User: How does a nanobody grip a helical surface where charged side chains, many of them arginines, lie among hydrophobic ones? The target is a bacterial DUF465 domain-containing protein.

Target sequence: MSIRMLARDLYRLEKEVEELEKELNRAPLEQRPELKDRLRKLKADRNKLRRALEGSKEPPAYRQPR

Starting nanobody: EVQLVESGGGLVQPGGSLTLSCAASGFTVSDNLMAWYRQAPGKKRELVAGILPTGYTLYDDSVKGRFTISRDNAKNSVYLQMNSLRAEDTAVYYCARINPDSDDEDDDVWGQGTLVTVSS

Co-folded model of the target and the binder:
Amino acid sequence: MSIRMLARDLYRLEKEVEELEKELNRAPLEQRPELKDRLRKLKADRNKLRRALEGSKEPPAYRQPR
Amino acid sequence: EVQLVESGGGLVQPGGSLTLSCAASGFTVSDNLMAWYRQAPGKKRELVAGILPTGYTLYDDSVKGRFTISRDNAKNSVYLQMNSLRAEDTAVYYCARINPDSDDEDDDVWGQGTLVTVSS
């Protein structure tokens, strides 16, 4: 998978995270736990893609315990 | 109307530094996936650095730790700081706006390029 393709995929996923964050910020209290769970899962996918881009170079910071 | 203009290329000795600039018009750089490519003589154009609207940056392995992509939203410009330059960095450098919906680089917006020569 090319760096260009990964960058495009990350661009799209970052837009999705941004939109879900906006939805969470305006949501009623009773809806927030579900939206936070969806956001957590979406950010996990985003972080996986960032690792793929950084794994050809260095591990992501949160995975660098040593 | 949409245009990218690169500048800052030149002749530099190995180990030297250069800063490339890319001035954009007709669109907002901070809303777009922007990148620097390079093309050495007789070789295919290759992506060396990118910056997302969120500010997240990415680099090809060959330049990581030596090159830094950045942008200045007030000037609607993208930059490439190149340090510890090597002979193999000799190339024409292009600024591009990547079309996130196409695999075809012909659908991207390209500048005219700026030549960087690293020679002793």

Reply: It has to cover the nonpolar surface while giving partners to any charges it takes out of water. Every structure and binding outcome here is a computed prediction, with nothing measured experimentally. Each mutant is compared with the parent, meaning the best design so far. Numbering runs sequentially along each chain and follows no antibody scheme.

User: In the binder's CDR3 loop, Pro100 rests against target Tyr11, and its backbone hydrogen-bonds to target Arg8 and Arg12. If P100W were made, would binding suffer?

Reply: Yes, predicted binding would suffer badly, so the parent stays. No reliable pose emerges, but proline's rigid ring may hold the loop in shape for those bonds.

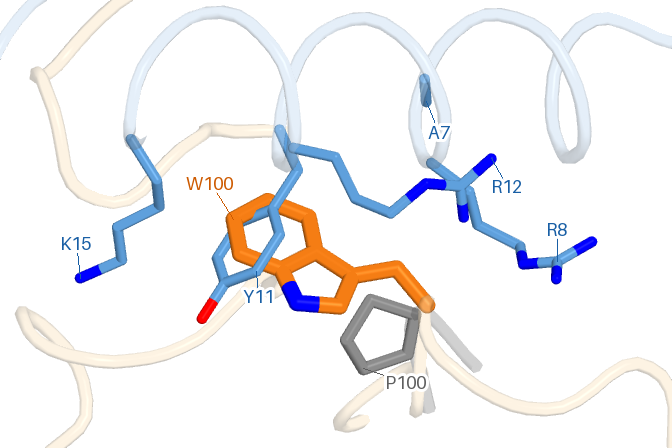
P100W laid onto the parent's pose near target Arg8, Tyr11 and Arg12, with the old side chain gray, the new one orange and target residues blue. Here and below, any dashes link polar atoms that lie close in one sampled model; the description keeps to bonds found in a majority of the models.

User: Binder Asp101 only grazes target Arg8 and Arg12. Could D101Y boost binding?

Reply: No, predicted binding stays about level, and the parent is kept. The tyrosine lies against target Tyr11 and Arg12, but the added contact brings no clear benefit.

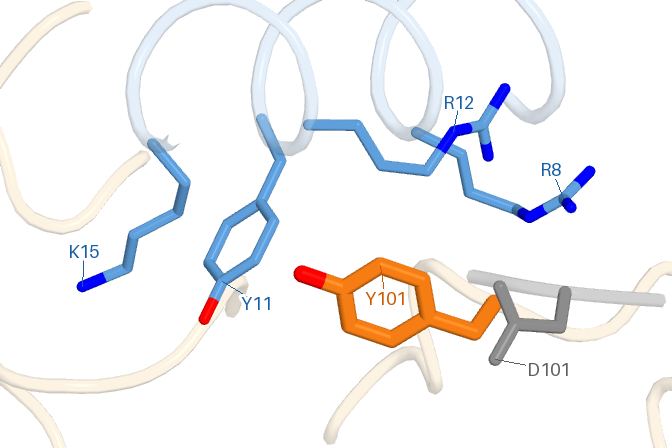
D101Y beside target Arg8, Tyr11 and Arg12.

User: Binder Ile98 packs against target Arg4 and Arg8, while binder Asp103 has a backbone hydrogen bond to the first and a salt bridge to the second. Would I98Q/D101Q/D103E bind weaker than the parent, or stronger?

Reply: Weaker, the prediction says, and it is set aside with its pose uncertain. Losing nonpolar packing or lengthening the acid could be responsible, but the substitutions cannot be separated.

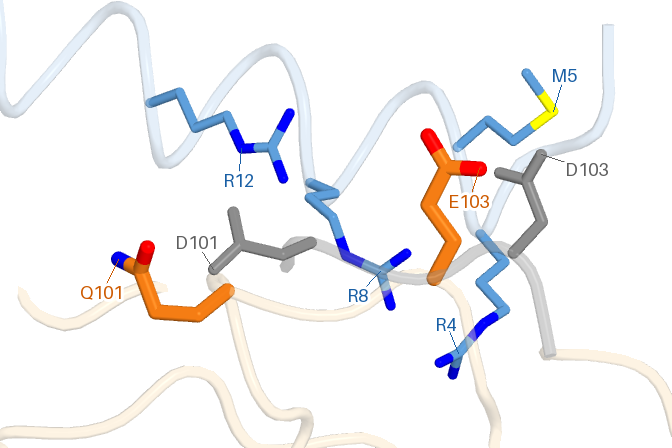
D103E and D101Q near target Arg4, Arg8 and Arg12.

User: Thr54 in CDR2 touches target Glu14, and Asp108 in CDR3 forms a salt bridge with target Arg4. Explain briefly how T54H/D108L changes binding.

Reply: It erodes predicted binding and is dropped. There is no dependable structure to inspect. Leucine cannot form a salt bridge, a plausible cost, though the histidine may contribute.

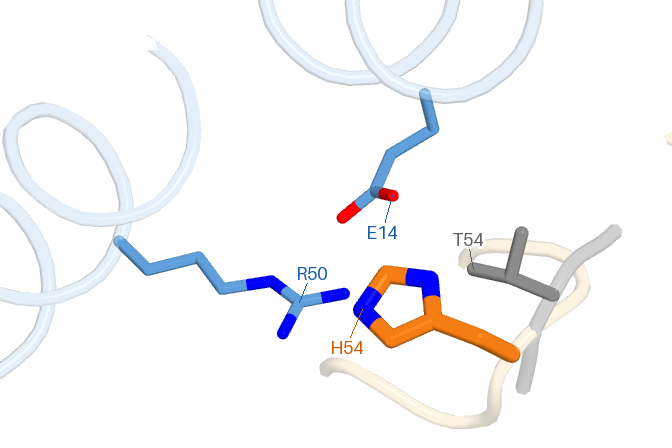
T54H with target Glu14 and Arg50.

User: Tyr56 in CDR2 lies against target Leu10, Arg50 and Glu54, hydrogen-bonding to the last, and binder Glu105 touches target Arg4. How does Y56L/D101Q/E105Y look for binding?

Reply: Very poor: predicted binding deteriorates sharply, so the parent stands. The pose is unresolved. Leucine may lack the reach to cover that patch, but either accompanying substitution could also matter.

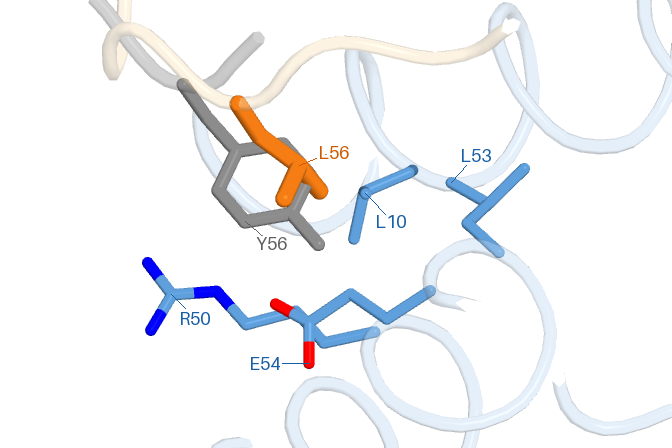
Y56L among target Leu10, Arg50, Leu53 and Glu54.

User: Binder Pro53 sits against target Tyr11, which Asp31 in CDR1 just brushes, and binder Tyr59 has no consistent contact. Would you expect D31N/P53A/Y59F to destabilise the complex?

Reply: Yes, the complex is predicted to be less stable, and none of these is kept. With no trustworthy pose, the loss of proline's packing and stiffness is only a candidate explanation.

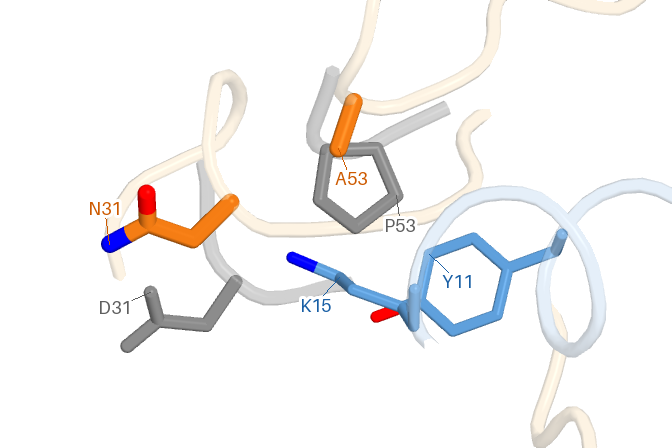
D31N and P53A near target Tyr11 and Lys15.

User: Binder Thr54 meets target Glu14, and the backbone of binder Ser102 hydrogen-bonds to target Arg4 and Arg8. If T54N/S102P were made, would binding suffer?

Reply: Yes, modelled binding would suffer greatly, and the parent remains. No clear pose is found. Proline restricts the backbone and removes its amide hydrogen, which might distort CDR3, although the asparagine cannot be excluded.

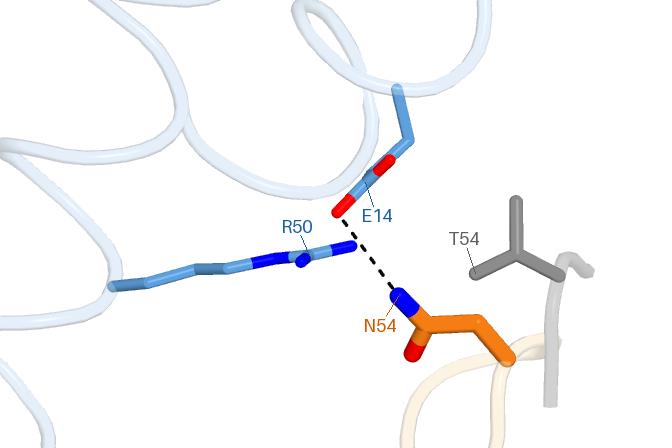
T54N beside target Glu14 and Arg50.

User: The binder still has Thr54 on target Glu14, Tyr56 on target Leu10, Arg50 and Glu54, and Asp101 at the fringe. Could T54S/Y56R/D101Y boost binding?

Reply: Yes, it is predicted to boost binding, and this mutant becomes the parent. Ser54 hydrogen-bonds to target Glu14. Arg56 forms a salt bridge with target Glu54 and packs against target Leu10 and Arg50, despite the latter's like charge. Tyr101 meets target Tyr11 and Arg12. Since D101Y alone is neutral, the new polar pairings in CDR2 are the likelier source of the gain.

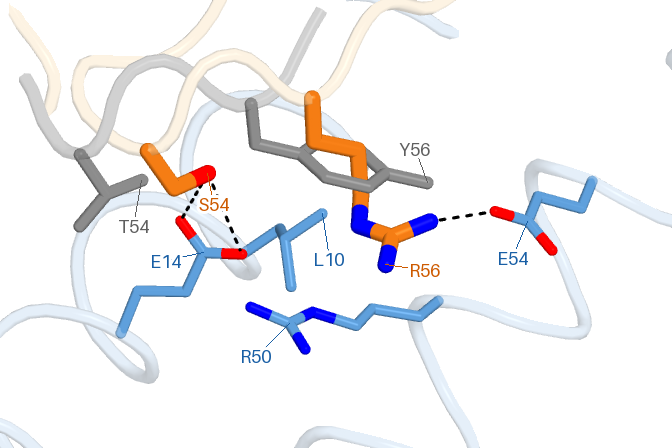
Y56R and T54S with target Leu10, Glu14, Arg50 and Glu54.

User: Binder Tyr101 now contacts target Tyr11 and Arg12. Would Y101W bind weaker than the parent, or stronger?

Reply: Weaker, by prediction, so tyrosine stays. Tryptophan keeps target Arg12 but loses target Tyr11, while binder Leu58 gains contact with target Leu53. Small residues are tolerated at position 101, so the bulky indole may simply fit poorly.

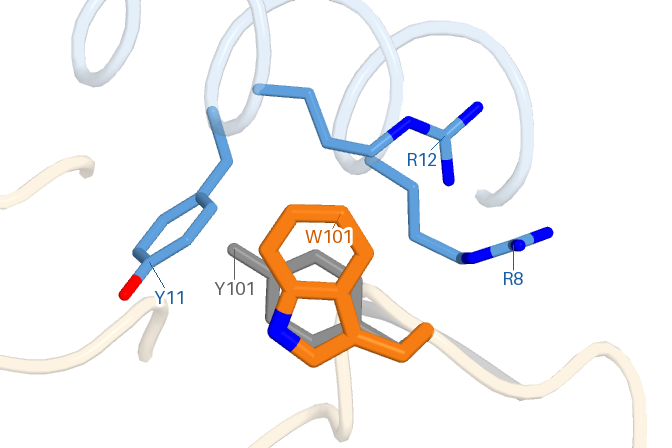
Y101W near target Arg8, Tyr11 and Arg12.

User: Binder Ser54 hydrogen-bonds to target Glu14. Explain how S54K changes binding.

Reply: It leaves computed binding much as it is, and serine is retained. Lysine forms salt bridges with target Glu14 and Glu18 but approaches target Arg46 and Arg50, so attraction and repulsion may cancel.

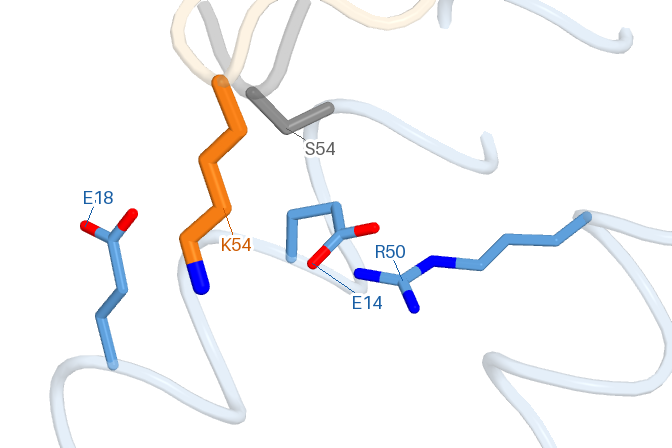
S54K with target Glu14, Glu18 and Arg50.

User: Leu58 in CDR2 touches target Ile3 and Ala7. How does L58F look for binding?

Reply: Promising: predicted binding improves, making this the parent. Phenylalanine keeps both contacts and reaches target Leu53, probably filling this hydrophobic patch more completely. Binder Asp31 also gains a backbone hydrogen bond to target Tyr11.

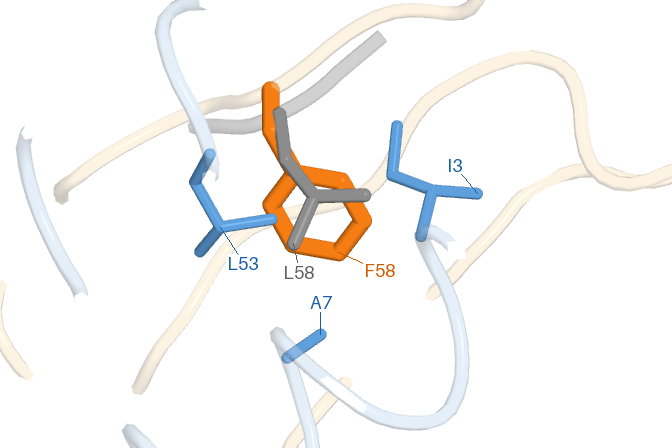
L58F among target Ile3, Ala7 and Leu53.

User: Binder Asp108 pairs with target Arg4. Would you expect D108Q to destabilise the complex?

Reply: Yes, the modelled complex is severely destabilised, so aspartate stays. Glutamine makes no lasting contact. Target Arg4 gains a salt bridge with binder Asp103 but loses its packing with binder Ile98 and its bond to the binder's Ser102 backbone. Binder Ser54 also loses its bond to target Glu14. Asp108 seems to position the arginine for its other partners.

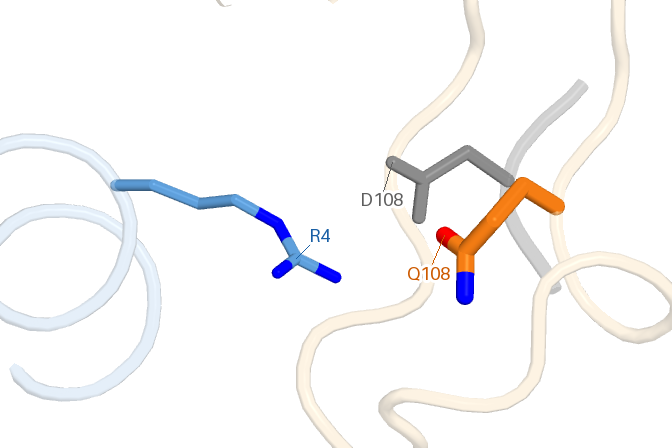
D108Q beside target Arg4.

User: Binder Phe58 spans target Ile3, Ala7 and Leu53. If F58V were made, would binding suffer?

Reply: Yes, binding is expected to suffer, and phenylalanine is kept. Valine touches only target Leu53, apparently being too short to bridge the patch.

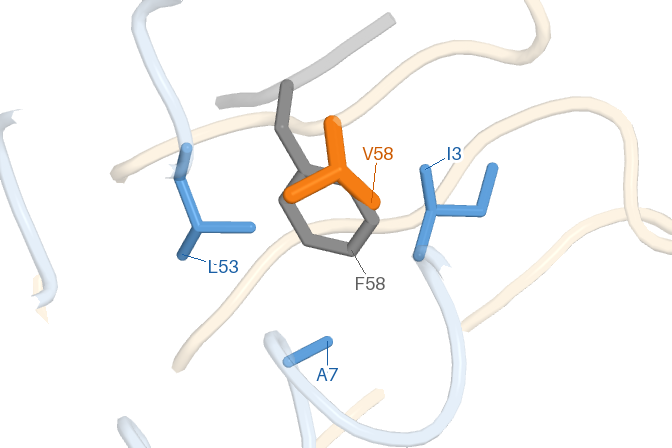
F58V with target Ile3, Ala7 and Leu53.

User: Binder Glu105 leans on target Arg4. Could E105K boost binding?

Reply: No, predicted binding stays roughly level, and the parent is unchanged. Lysine leans on the same arginine, though binder Asp103 loses its backbone bond there. Tolerance of a reversed charge suggests that this contact depends little on electrostatics.

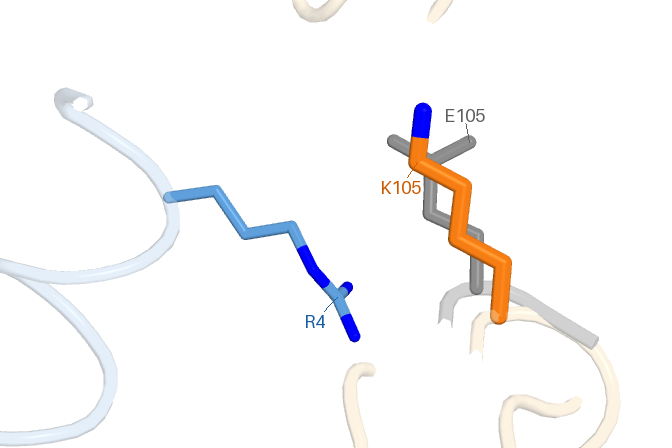
E105K next to target Arg4.

User: In this parent, binder Tyr101 packs against just target Arg12. Would Y101E bind weaker or stronger?

Reply: Probably neither: the predictions are roughly equal, and tyrosine remains. Glutamate only skims target Arg8 and Arg12, forming no salt bridge, so merely placing an acid near arginines seems to add little.

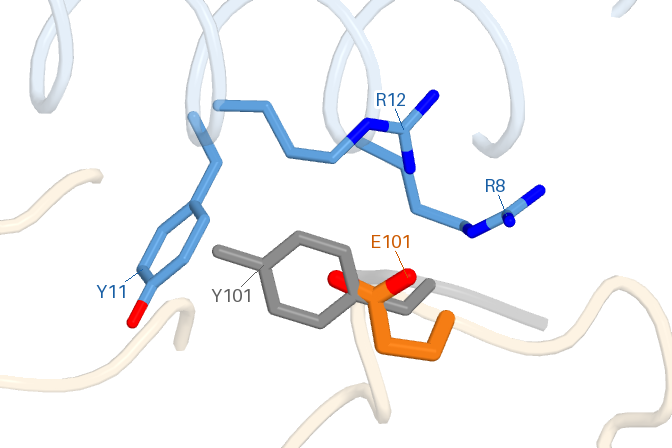
Y101E near target Arg8, Tyr11 and Arg12.

User: On the binder, Tyr59 grazes target Ile3, Ile98 lies against target Arg4 and Arg8, and Tyr101 meets target Arg12. Explain how Y59L/I98Q/Y101N changes binding.

Reply: It erodes predicted binding heavily and is discarded. The pose shifts, with Leu59 and Asn101 making only glancing contact. Gln98 touches target Arg4 and bonds to its backbone but leaves target Arg8, which also loses packing with binder Leu33 and backbone bonds with binder Pro100 and Ser102. Both mutants containing I98Q fare worse, which casts suspicion on it, though neither isolates it.

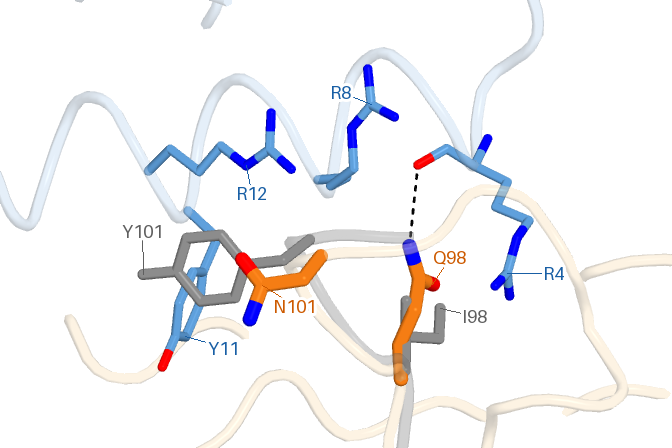
I98Q and Y101N with target Arg4, Arg8, Tyr11 and Arg12.

User: Binder Arg56 touches target Arg50 and pairs with target Glu54, binder Phe58 covers target Ile3, Ala7 and Leu53, and binder Asn99 hardly reaches target Arg4 and Arg8. How does R56Y/F58I/N99D look?

Reply: Unremarkable, with predicted binding about unchanged, so the parent stays. Tyr56 packs against target Leu10, Arg50 and Glu54, hydrogen-bonding to that glutamate and the arginine's backbone. Ile58 loses target Ile3, which binder Asp60 picks up, and Asp99 remains peripheral. Binder Asp31 loses its bond to target Tyr11. Gains at position 56 may offset losses at 58.

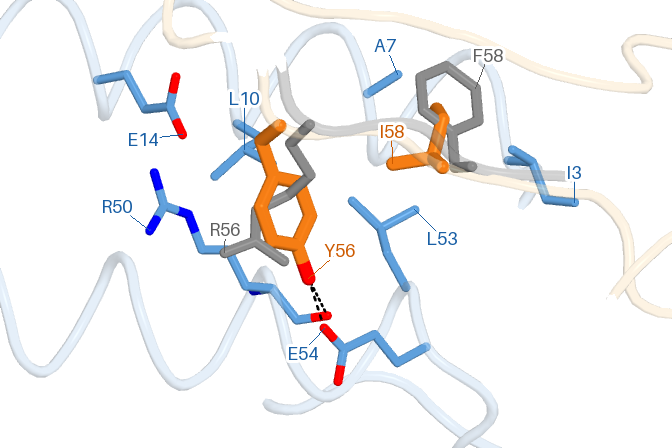
R56Y and F58I near target Ile3, Ala7, Leu10, Arg50, Leu53 and Glu54.

User: Given binder Asn99's faint contact with target Arg4 and Arg8, would you expect N99D alone to destabilise the complex?

Reply: No, computed stability stays about the same, and asparagine is kept. Asp99 bonds to target Arg8 through its own backbone, so the added charge apparently goes unused.

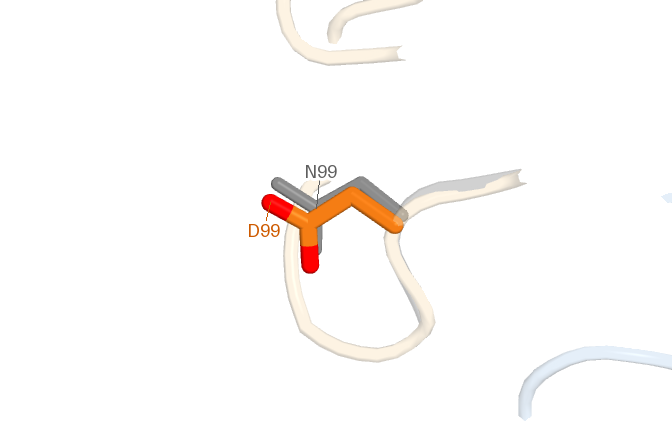
Close-up of N99D in the binder.

User: Binder Arg56 sits by target Arg50 while pairing with target Glu54, and binder Ser102 offers its backbone to target Arg4 and Arg8. If R56F/S102Q were made, would binding suffer?

Reply: No, predicted binding would actually improve, and both are carried forward. Phe56 packs against target Leu10, Arg50, Leu53 and Glu54, while Gln102 preserves the backbone bonds. Broader packing and relief of charge repulsion plausibly outweigh the lost salt bridge, though neither substitution is tested alone.

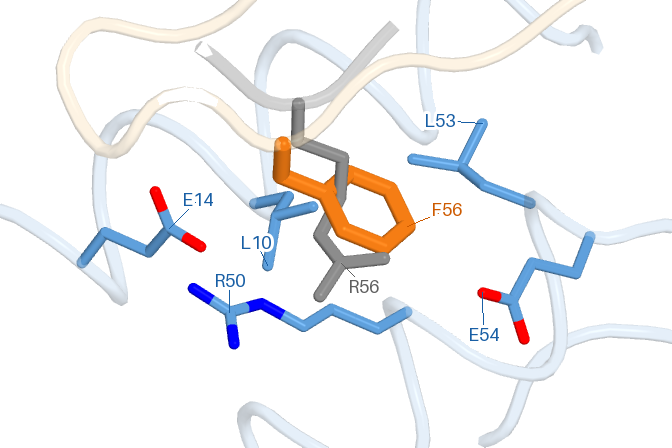
R56F among target Leu10, Arg50, Leu53 and Glu54.

User: Which design ranks best overall, and what does this target want from a binder?

Reply: The best carries T54S/Y56F/L58F/D101Y/S102Q relative to the start. Its predicted binding is far better, and its interface is modelled with confidence.

Its sequence: EVQLVESGGGLVQPGGSLTLSCAASGFTVSDNLMAWYRQAPGKKRELVAGILPSGFTFYDDSVKGRFTISRDNAKNSVYLQMNSLRAEDTAVYYCARINPYQDDEDDDVWGQGTLVTVSS

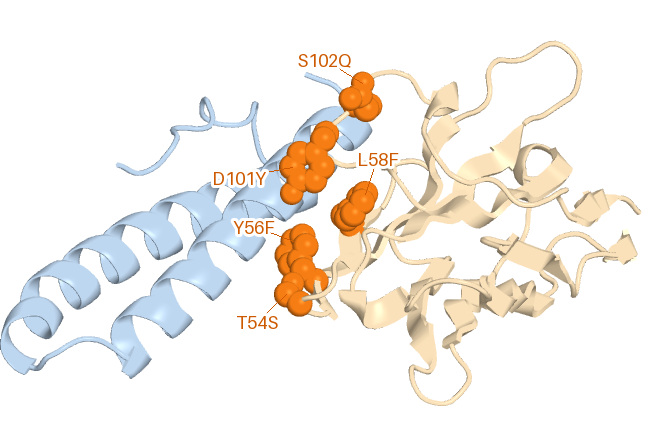
The whole final complex, with the target pale blue, the binder pale orange and side chains that differ from the start as orange spheres.

The predictions favor aromatic rings at binder positions 56 and 58, covering target Ile3, Ala7, Leu10 and Leu53. Nearby, binder Ser54 hydrogen-bonds to target Glu14, with lysine serving about equally well, and binder Leu33, Leu52 and Pro53 gather around target Tyr11.

For target Arg4, Arg8 and Arg12, they favor a CDR3 that supplies backbone hydrogen bonds and well-placed acids. The clearest cases are binder Pro100, which probably shapes the loop, and binder Asp108, which pairs with target Arg4. Support for the binder's hydrophobic Ile98 and acidic Asp103 comes only from their contacts and from combined substitutions. Binder positions 99, 101 and 105 tolerate changes of charge.

The predictions argue against tryptophan at binder position 100 or 101, a side chain as short as valine at 58, and losing the acid at 108. Less certainly, they also disfavor glutamine at 98, leucine at 56 and proline at 102.